The target is a GntR family transcriptional regulator from Bacillales, possibly a single domain of it: MLELTPNLNVNSKKALYVQLYEYIKKEIKDGSIVPFTKLPAKRKLAIHLQVSKNTVEAAYEQLLAEGYIESISRKGYFVCKIEQMLFCMQD

The starting binder is a nanobody, numbered sequentially along its chain: QVQLQESGGGLVQAGGSLRLSCAASGSTSGLNLLGWYRQAPGKQRELVAVITPKASGAADSVKGRFTISRDNAKNTVYLQMDSLRPEDTAVYYCNARDINFRNDNYWGQGTQVTVSS

Predicted structure:
Amino acid sequence: MLELTPNLNVNSKKALYVQLYEYIKKEIKDGSIVPFTKLPAKRKLAIHLQVSKNTVEAAYEQLLAEGYIESISRKGYFVCKIEQMLFCMQD
Amino acid sequence: QVQLQESGGGLVQAGGSLRLSCAASGSTSGLNLLGWYRQAPGKQRELVAVITPKASGAADSVKGRFTISRDNAKNTVYLQMDSLRPEDTAVYYCNARDINFRNDNYWGQGTQVTVSS
């Protein structure tokens, strides 16, 4: 099971959801989270990180919008395949 | 300036095993996202398994049957294929690239795997 360990800082100028989004994005881009990996369910992650469900939802929605992860009905959220990410990971 | 050479393909009966190898030569520095793709006749090429220095993954259709691994000393990536099925019949390609998906993207010529029923 994938375990996420971001260093979230409530005193930062960045919103918590941005910090979580940036953490997951970085883990994908540095190879710690690879294609085919299932991300935790939103409620489970919120409990684990002691943040609101809205925080996790906002982070996941941004990852979805940018093509880093995909939602598979009744199965959860997964890191996108390389070909899908090539279009979205161009900087 | 990077060359990838696959080997280990062939004809095998269903339920059998093969180990594919992909040897990399040349300027391999920075190529840290390695993978195996396959393409069956009339189908699009699909990602089968990936490996980085930190993690690996495999498609659901092969999870538990195929294992990707790496020997850094030999600059070689392996795909151990067990419990082979006729639907695994395809040309298998090795791929190497930078994890950030820059334009350094290299492919082998492919090795045929044929699984008879």
């Amino acid at each position: 099971m994938l375990e996420l360990t971001p260093n979230l800082n409530v005193n930062s100028k960045k919103a918590l959801y941005v910090q979580l989004y940036e953490y997951i994005k970085k883990e994908i881009k540095d190879g710690s989270i690879v294609p085919f990996t299932k991300l935790p369910a939103k409620r489970k992650l919120a409990i684990h990180l002691q943040v609101s469900k809205n925080t996790v939802e906002a982070a996941y929605e941004q990852l979805l919008a940018e093509g880093y992860i995909e939602s598979i009905s009744r199965k959860g959220y997964f890191v996108c395949k390389i070909e899908q990410m090539l279009f979205c990971m161009q900087d | 300036q990077v060359q990838l050479q696959e080997s280990g393909g062939g004809l095998v009966q269903a339920g059998g095993s093969l180990r594919l190898s992909c040897a990399a030569s040349g300027s391999t520095s920075g190529l840290n996202l390695l993978g195996w793709y396959r393409q069956a006749p009339g189908k699009q090429r699909e990602l089968v398994a990936v490996i980085t220095p930190k993690a690996s993954g495999a498609a659901d259709s092969v999870k538990g049957r195929f294992t990707i691994s790496r020997d850094n000393a030999k600059n070689t990536v392996y795909l151990q294929m067990d419990s082979l099925r006729p639907e695994d019949t395809a040309v298998y390609y090795c791929n190497a690239r930078d994890i950030n998906f820059r334009n350094d993207n290299y492919w082998g010529q492919g090795t045929q795997v044929t699984v008879s029923s």

All structures and outcomes here come from computer prediction, and none has been tested experimentally.

What happens with methionine in place of the binder's Leu33 and threonine in place of Leu34? In CDR1, Leu33 rests against target Ile82, while Leu34 makes no lasting contact. The predicted effect is positive, and this candidate becomes the working design. Met33 still meets Ile82 and Thr34 stays off the target, so the contacts do not explain the gain.

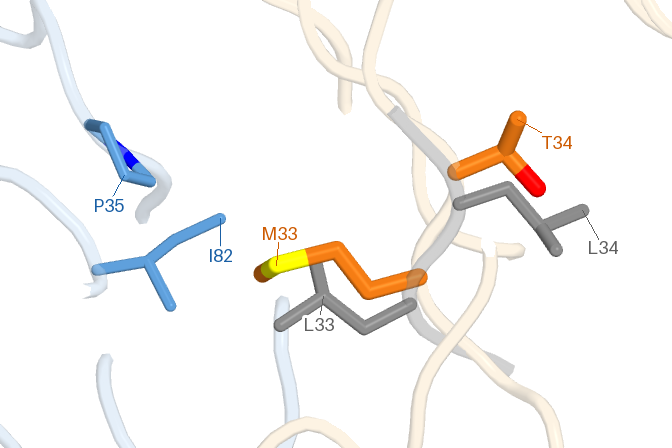
Methionine replaces Leu33 and threonine Leu34 near target Pro35 and Ile82, with old side chains gray, new ones orange and target residues blue. Throughout, dashed lines are the polar contacts of just the one model drawn; the text follows the consensus of the predictions, so the two can differ.

How does the binder fare with leucine in place of Ala58, valine in place of Ile99 and methionine in place of Phe101? Ala58 grazes target Phe36, Ile99 lies against target Lys29, and Phe101 covers the target's Ile82, Met85, Leu86 and Met89. The ranking is about the same, so the working design stays. Leu58 and Val99 keep the old contacts, while Met101 reaches only Leu86 and Met89, suggesting that the aromatic ring is dispensable.

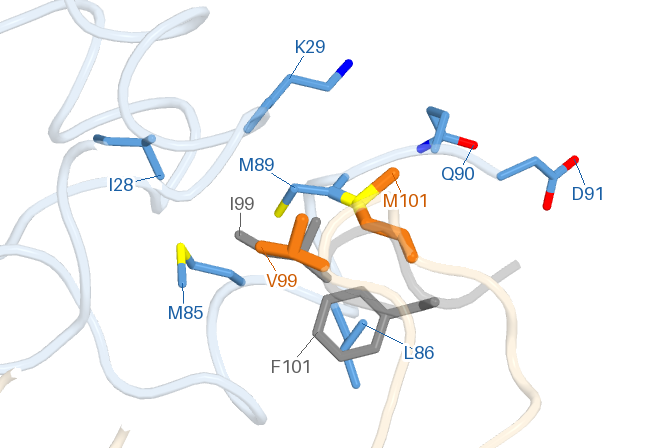
Methionine replaces Phe101 and valine Ile99 near target Lys29, Met85, Leu86 and Met89.

What about alanine in place of Gly57 and glycine in place of Ala59, both in CDR2? Gly57 skims the target's Val34, Pro35 and Phe36, and Ala59 sits against Phe36. Predicted affinity holds about level, and neither substitution is kept. Ala57 now meets Phe36 as binder Gly59 and Val50 ease off it, so one methyl group may stand in for another.

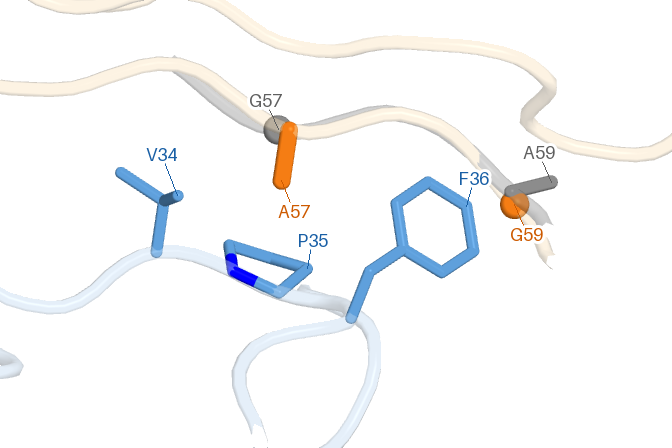
Alanine replaces Gly57 and glycine Ala59 beside target Val34, Pro35 and Phe36.

What follows from glycine in place of Ala55 and arginine in place of Ser56? Ala55 nestles against target Ser32 and Val34, and Ser56 just brushes Val34. The candidate ranks far lower and is dropped. Gly55 only skims target Gly31 and Val34, and Arg56 adds no firm contact. Losing a snug methyl group may be the cost, though the arginine could contribute.

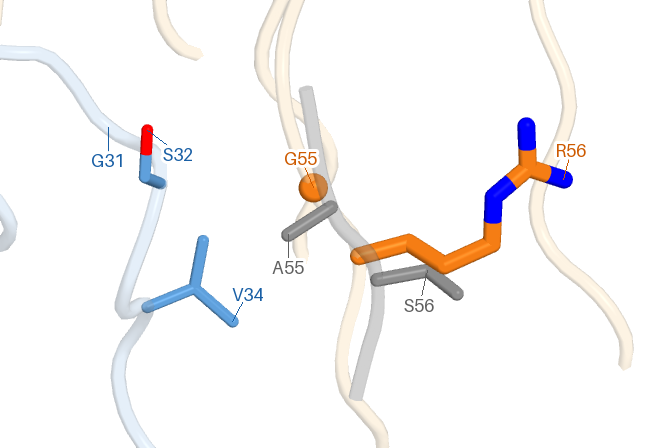
Glycine replaces Ala55 and arginine Ser56 near target Gly31, Ser32 and Val34.

Suppose the binder has tryptophan in place of Ala55, threonine in place of Ile99 and tyrosine in place of Phe101: what then? The old residues meet, respectively, the target's Ser32 and Val34, its Lys29, and its nonpolar patch from Ile82 to Met89. Predicted affinity falls sharply, and the working design stands. No reliable binding arrangement emerges. Tryptophan may crowd a space suited to alanine, but the added CDR3 hydroxyls could also matter.

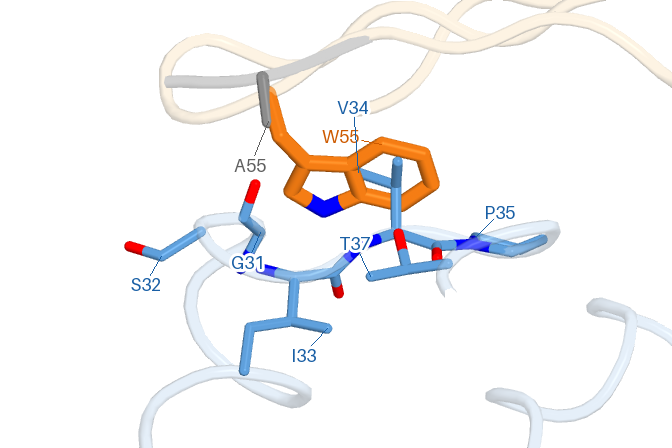
Tryptophan replaces Ala55 near target Gly31 to Pro35, with the variant laid onto the earlier design's pose.

How does CDR3 respond to leucine in place of Asn100, asparagine in place of Phe101 and glutamate in place of Asp104? Asn100 hydrogen-bonds to the backbone of target Lys29, Phe101 covers the nonpolar patch, and Asp104 has no stable contact. This candidate ranks higher and becomes the working design. Leu100 leans on Lys29, probably along its hydrocarbon stem, while Asn101 and Glu104 stay clear of the target. A gain despite losing the phenylalanine's contacts has no obvious explanation.

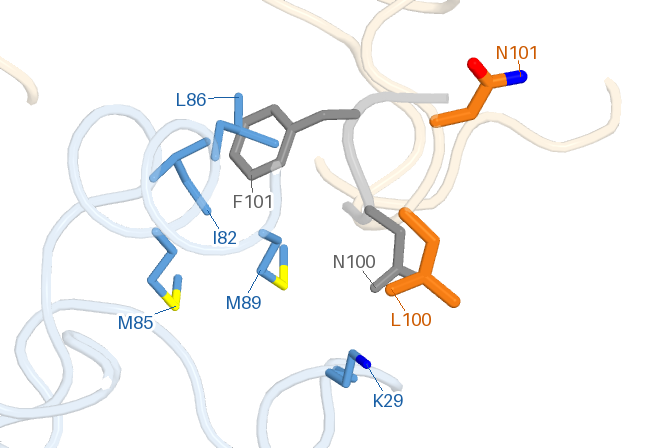
Asparagine replaces Phe101 and leucine Asn100 near target Lys29, Ile82, Met85, Leu86 and Met89.

What does phenylalanine do in place of both Lys54 and Ala59? Lys54 forms a salt bridge with target Asp30 and touches Ser32, while Ala59 meets target Phe36. The predicted effect is strongly negative, and the pair is discarded. The binder cannot be placed with confidence. A ring may suit the polar surroundings of position 54 poorly, or be too big at 59.

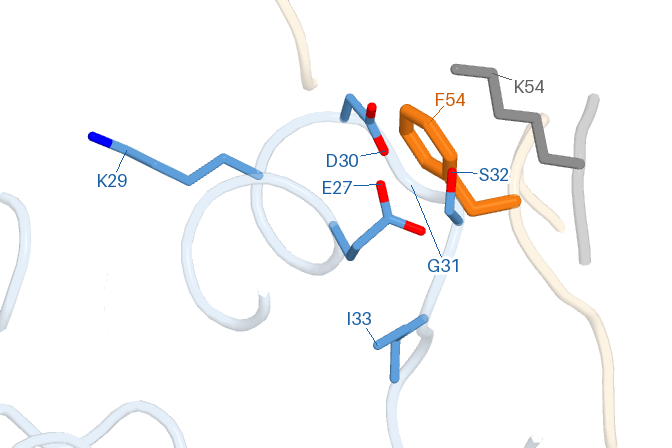
Phenylalanine replaces Lys54 near target Asp30, Gly31 and Ser32, with the variant laid onto the earlier design's pose.

And with serine in place of Lys54 and tyrosine in place of Ala59? The contacts at stake are again those with target Asp30, Ser32 and Phe36. This candidate also ranks far lower and is set aside, with no dependable pose. Both pairs remove a positive charge and add bulk beside Phe36, so the two possible causes remain entangled.

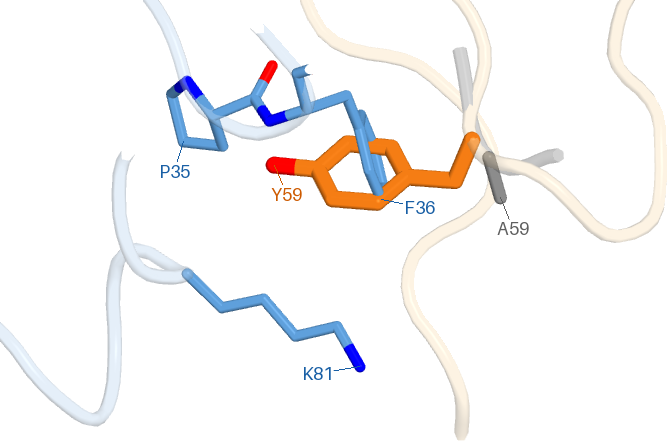
Tyrosine replaces Ala59 near target Pro35, Phe36 and Lys81, with the variant laid onto the earlier design's pose.

What comes of tryptophan in place of Ser56, methionine in place of Ala59 and phenylalanine in place of Leu100? These residues brush or rest on target Val34, Phe36 and Lys29, respectively. Predicted affinity falls steeply, leaving the working design unchanged. The pose is again uncertain, this time with binder Lys54 intact. That fits a size limit at position 59, although all three side chains grow.

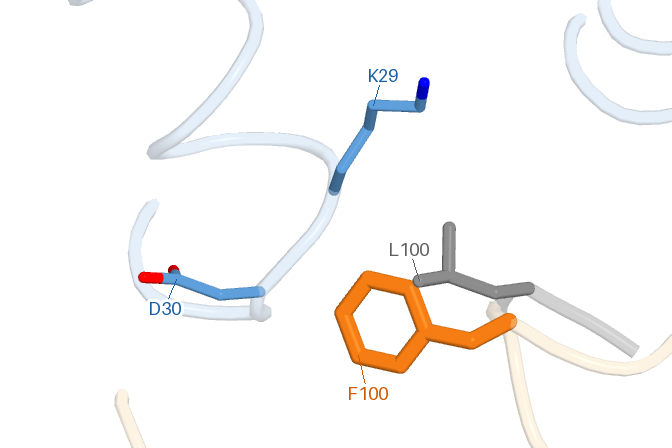
Phenylalanine replaces Leu100 near target Lys29 and Asp30, with the variant laid onto the earlier design's pose.

What is the effect of serine in place of the binder's Gly30 and arginine in place of Lys54? Gly30, in CDR1, has no regular target contact, while Lys54 pairs with target Asp30 and touches Ser32. Predicted affinity rises greatly, making this the working design. Binder Ser30 stays off the target, and Arg54 keeps the Ser32 contact without the salt bridge. Binder Val50 leaves target Phe36, but Leu100 gains target Ile82, Met85 and Leu86. A small shift that buries this leucine may explain the gain, though neither substitution can be credited alone.

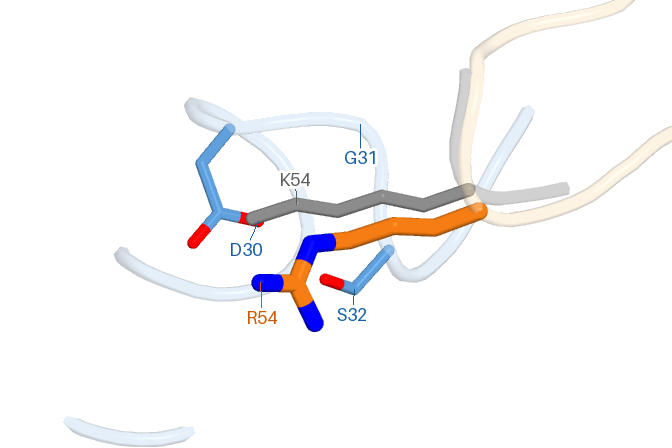
Arginine replaces Lys54 beside target Asp30, Gly31 and Ser32.

What if the binder returns to glycine in place of Ser30, leucine in place of Thr34 and lysine in place of Arg54? Of the three, only Arg54 steadily touches the target, at Ser32. The candidate ranks much lower, and the reversals are not kept. Lys54 regains its salt bridge to target Asp30, and binder Arg97 forms one with target Glu83. However, binder Leu100 loses target Ile82 and Met85, and Leu47 loses target Lys81. Nonpolar packing seems to count for more here than exposed charge pairs.

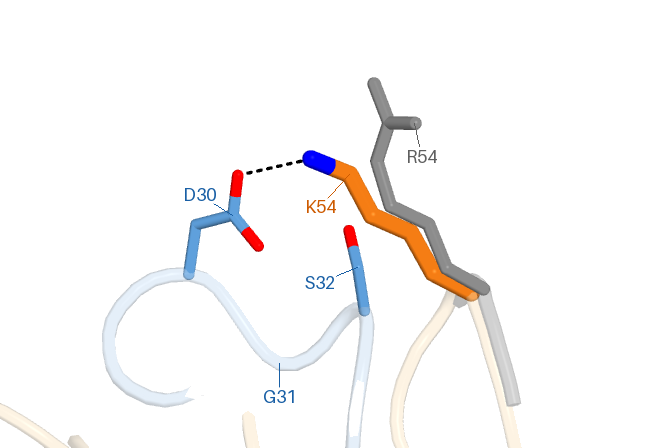
Lysine replaces Arg54 beside target Asp30, Gly31 and Ser32.

Where do leucine in place of Ser56 and phenylalanine in place of Arg97 leave the design? Ser56 grazes target Val34, and Arg97, in CDR3, lies against target Ile82. The predicted effect is large and negative, so both are dropped. Leu56 still only grazes Val34, and Phe97 meets target Leu86 instead of Ile82. Binder Leu100 also loses Ile82, while Leu47 moves to it from target Lys81. The ring may disturb the fit around that isoleucine.

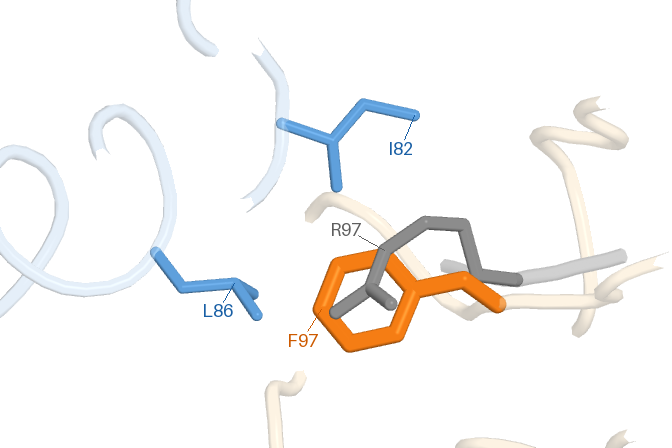
Phenylalanine replaces Arg97 near target Ile82 and Leu86.

What results from alanine in place of Val50, isoleucine in place of Ala55 and phenylalanine in place of Ile99? Val50 covers target Val34 and Pro35, Ala55 meets Val34, and Ile99 meets target Lys29. The candidate ranks far below the working design and is discarded. With no trustworthy pose, a gap at position 50 and crowding at 55 or 99 are all plausible causes.

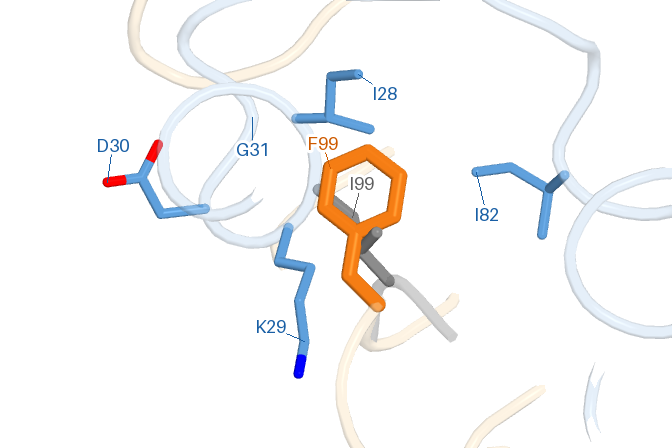
Phenylalanine replaces Ile99 near target Ile28 to Gly31 and Ile82, with the variant laid onto the earlier design's pose.

How do aspartate in place of Gly57 and arginine in place of Leu100 affect the interface? Gly57 skims target Val34 to Phe36, and Leu100 now spans the target's Lys29, Ile82, Met85, Leu86 and Met89. Predicted affinity falls a long way, and neither is adopted. Arg100 gives up the nonpolar patch for a hydrogen bond to the Lys29 backbone and a salt bridge with target Asp30, and binder Arg102 lets go of target Leu86. These polar bonds probably cannot repay the lost packing, and Asp57 also presses a charge against target Phe36.

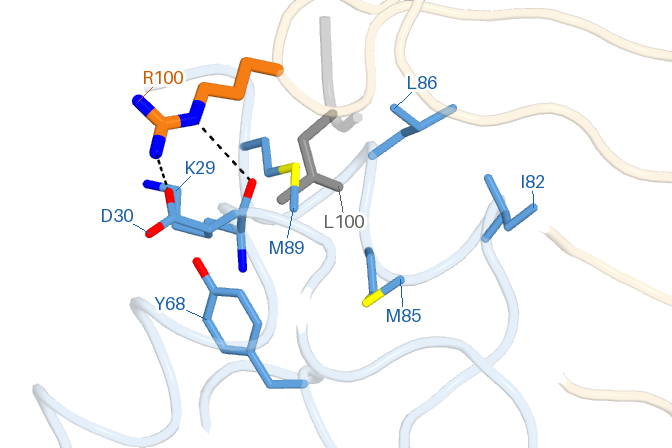
Arginine replaces Leu100 among target Lys29, Asp30, Ile82, Met85, Leu86 and Met89.

What happens with tyrosine in place of Ala58 and arginine in place of Asn103? Ala58 only brushes target Phe36, and Asn103 makes no persistent contact. The ranking is far lower, so the working design remains. Neither new side chain gains a hold, yet binder Leu100 loses target Ile82 and Met85, and Leu47 loses target Lys81. The effect appears indirect, perhaps through loop shape.

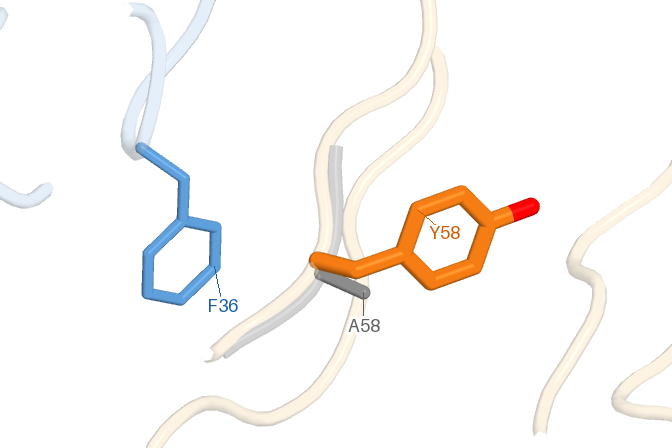
Tyrosine replaces Ala58 beside target Phe36.

What about lysine in place of Ala55, threonine in place of Arg97 and phenylalanine in place of Arg102? Ala55 meets target Val34 and Arg97 target Ile82, while Arg102 lies against target Leu86 and hydrogen-bonds to its backbone. The predicted effect is heavily negative, and the candidate is dropped. No convincing pose is found. Lysine may crowd Val34, threonine may be too short to reach Ile82, and a phenyl ring cannot donate a hydrogen bond.

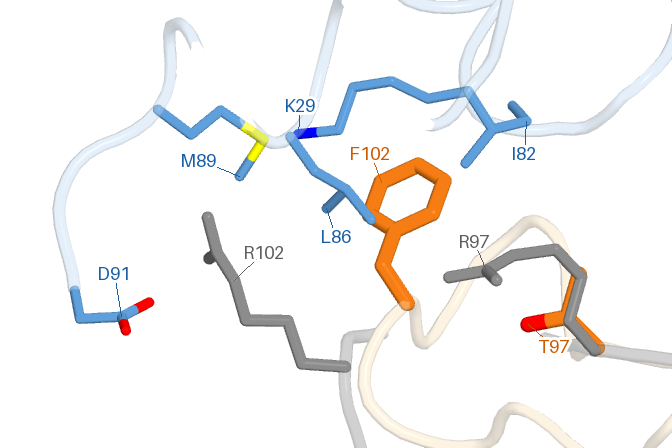
Phenylalanine replaces Arg102 and threonine Arg97 near target Ile82, Leu86 and Met89, with the variant laid onto the earlier design's pose.

The best design overall carries Ser30, Met33, Thr34, Arg54, Leu100, Asn101 and Glu104. It ranks far higher than the starting nanobody, and its interface is predicted with confidence.

Its sequence is: QVQLQESGGGLVQAGGSLRLSCAASGSTSSLNMTGWYRQAPGKQRELVAVITPRASGAADSVKGRFTISRDNAKNTVYLQMDSLRPEDTAVYYCNARDILNRNENYWGQGTQVTVSS

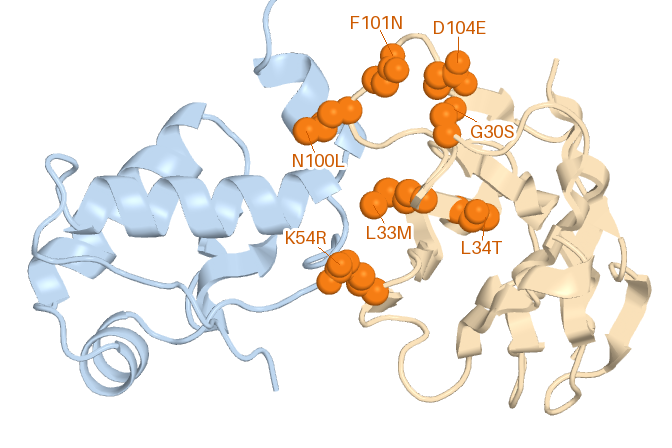
The whole final complex shows the target in pale blue and the binder in pale orange, with side chains that differ from the start as orange spheres.

On this target, the predictions favor covering the nonpolar patch of Ile82, Met85, Leu86 and Met89 with an aliphatic side chain, here binder Leu100. Around it, binder Met33 and Arg97 lie against Ile82, Arg102 holds Leu86 and its backbone, and Ile99 rests on target Lys29. In the framework, Tyr37 hydrogen-bonds to target Glu83, and Leu47 meets target Phe36 and Lys81.

Along the target's loop from Gly31 to Phe36, the predictions favor compact binder residues: Val50, Ala55, Ala59 and Thr52, which hydrogen-bonds to the Gly31 backbone. Arginine at binder position 54, beside target Ser32, belongs to the highest-ranking combination. The predictions weigh against bulky residues at binder positions 55, 56 and 59, replacing Arg97, and trading Leu100's packing for salt bridges, though each of these lessons rests on substitutions made in groups.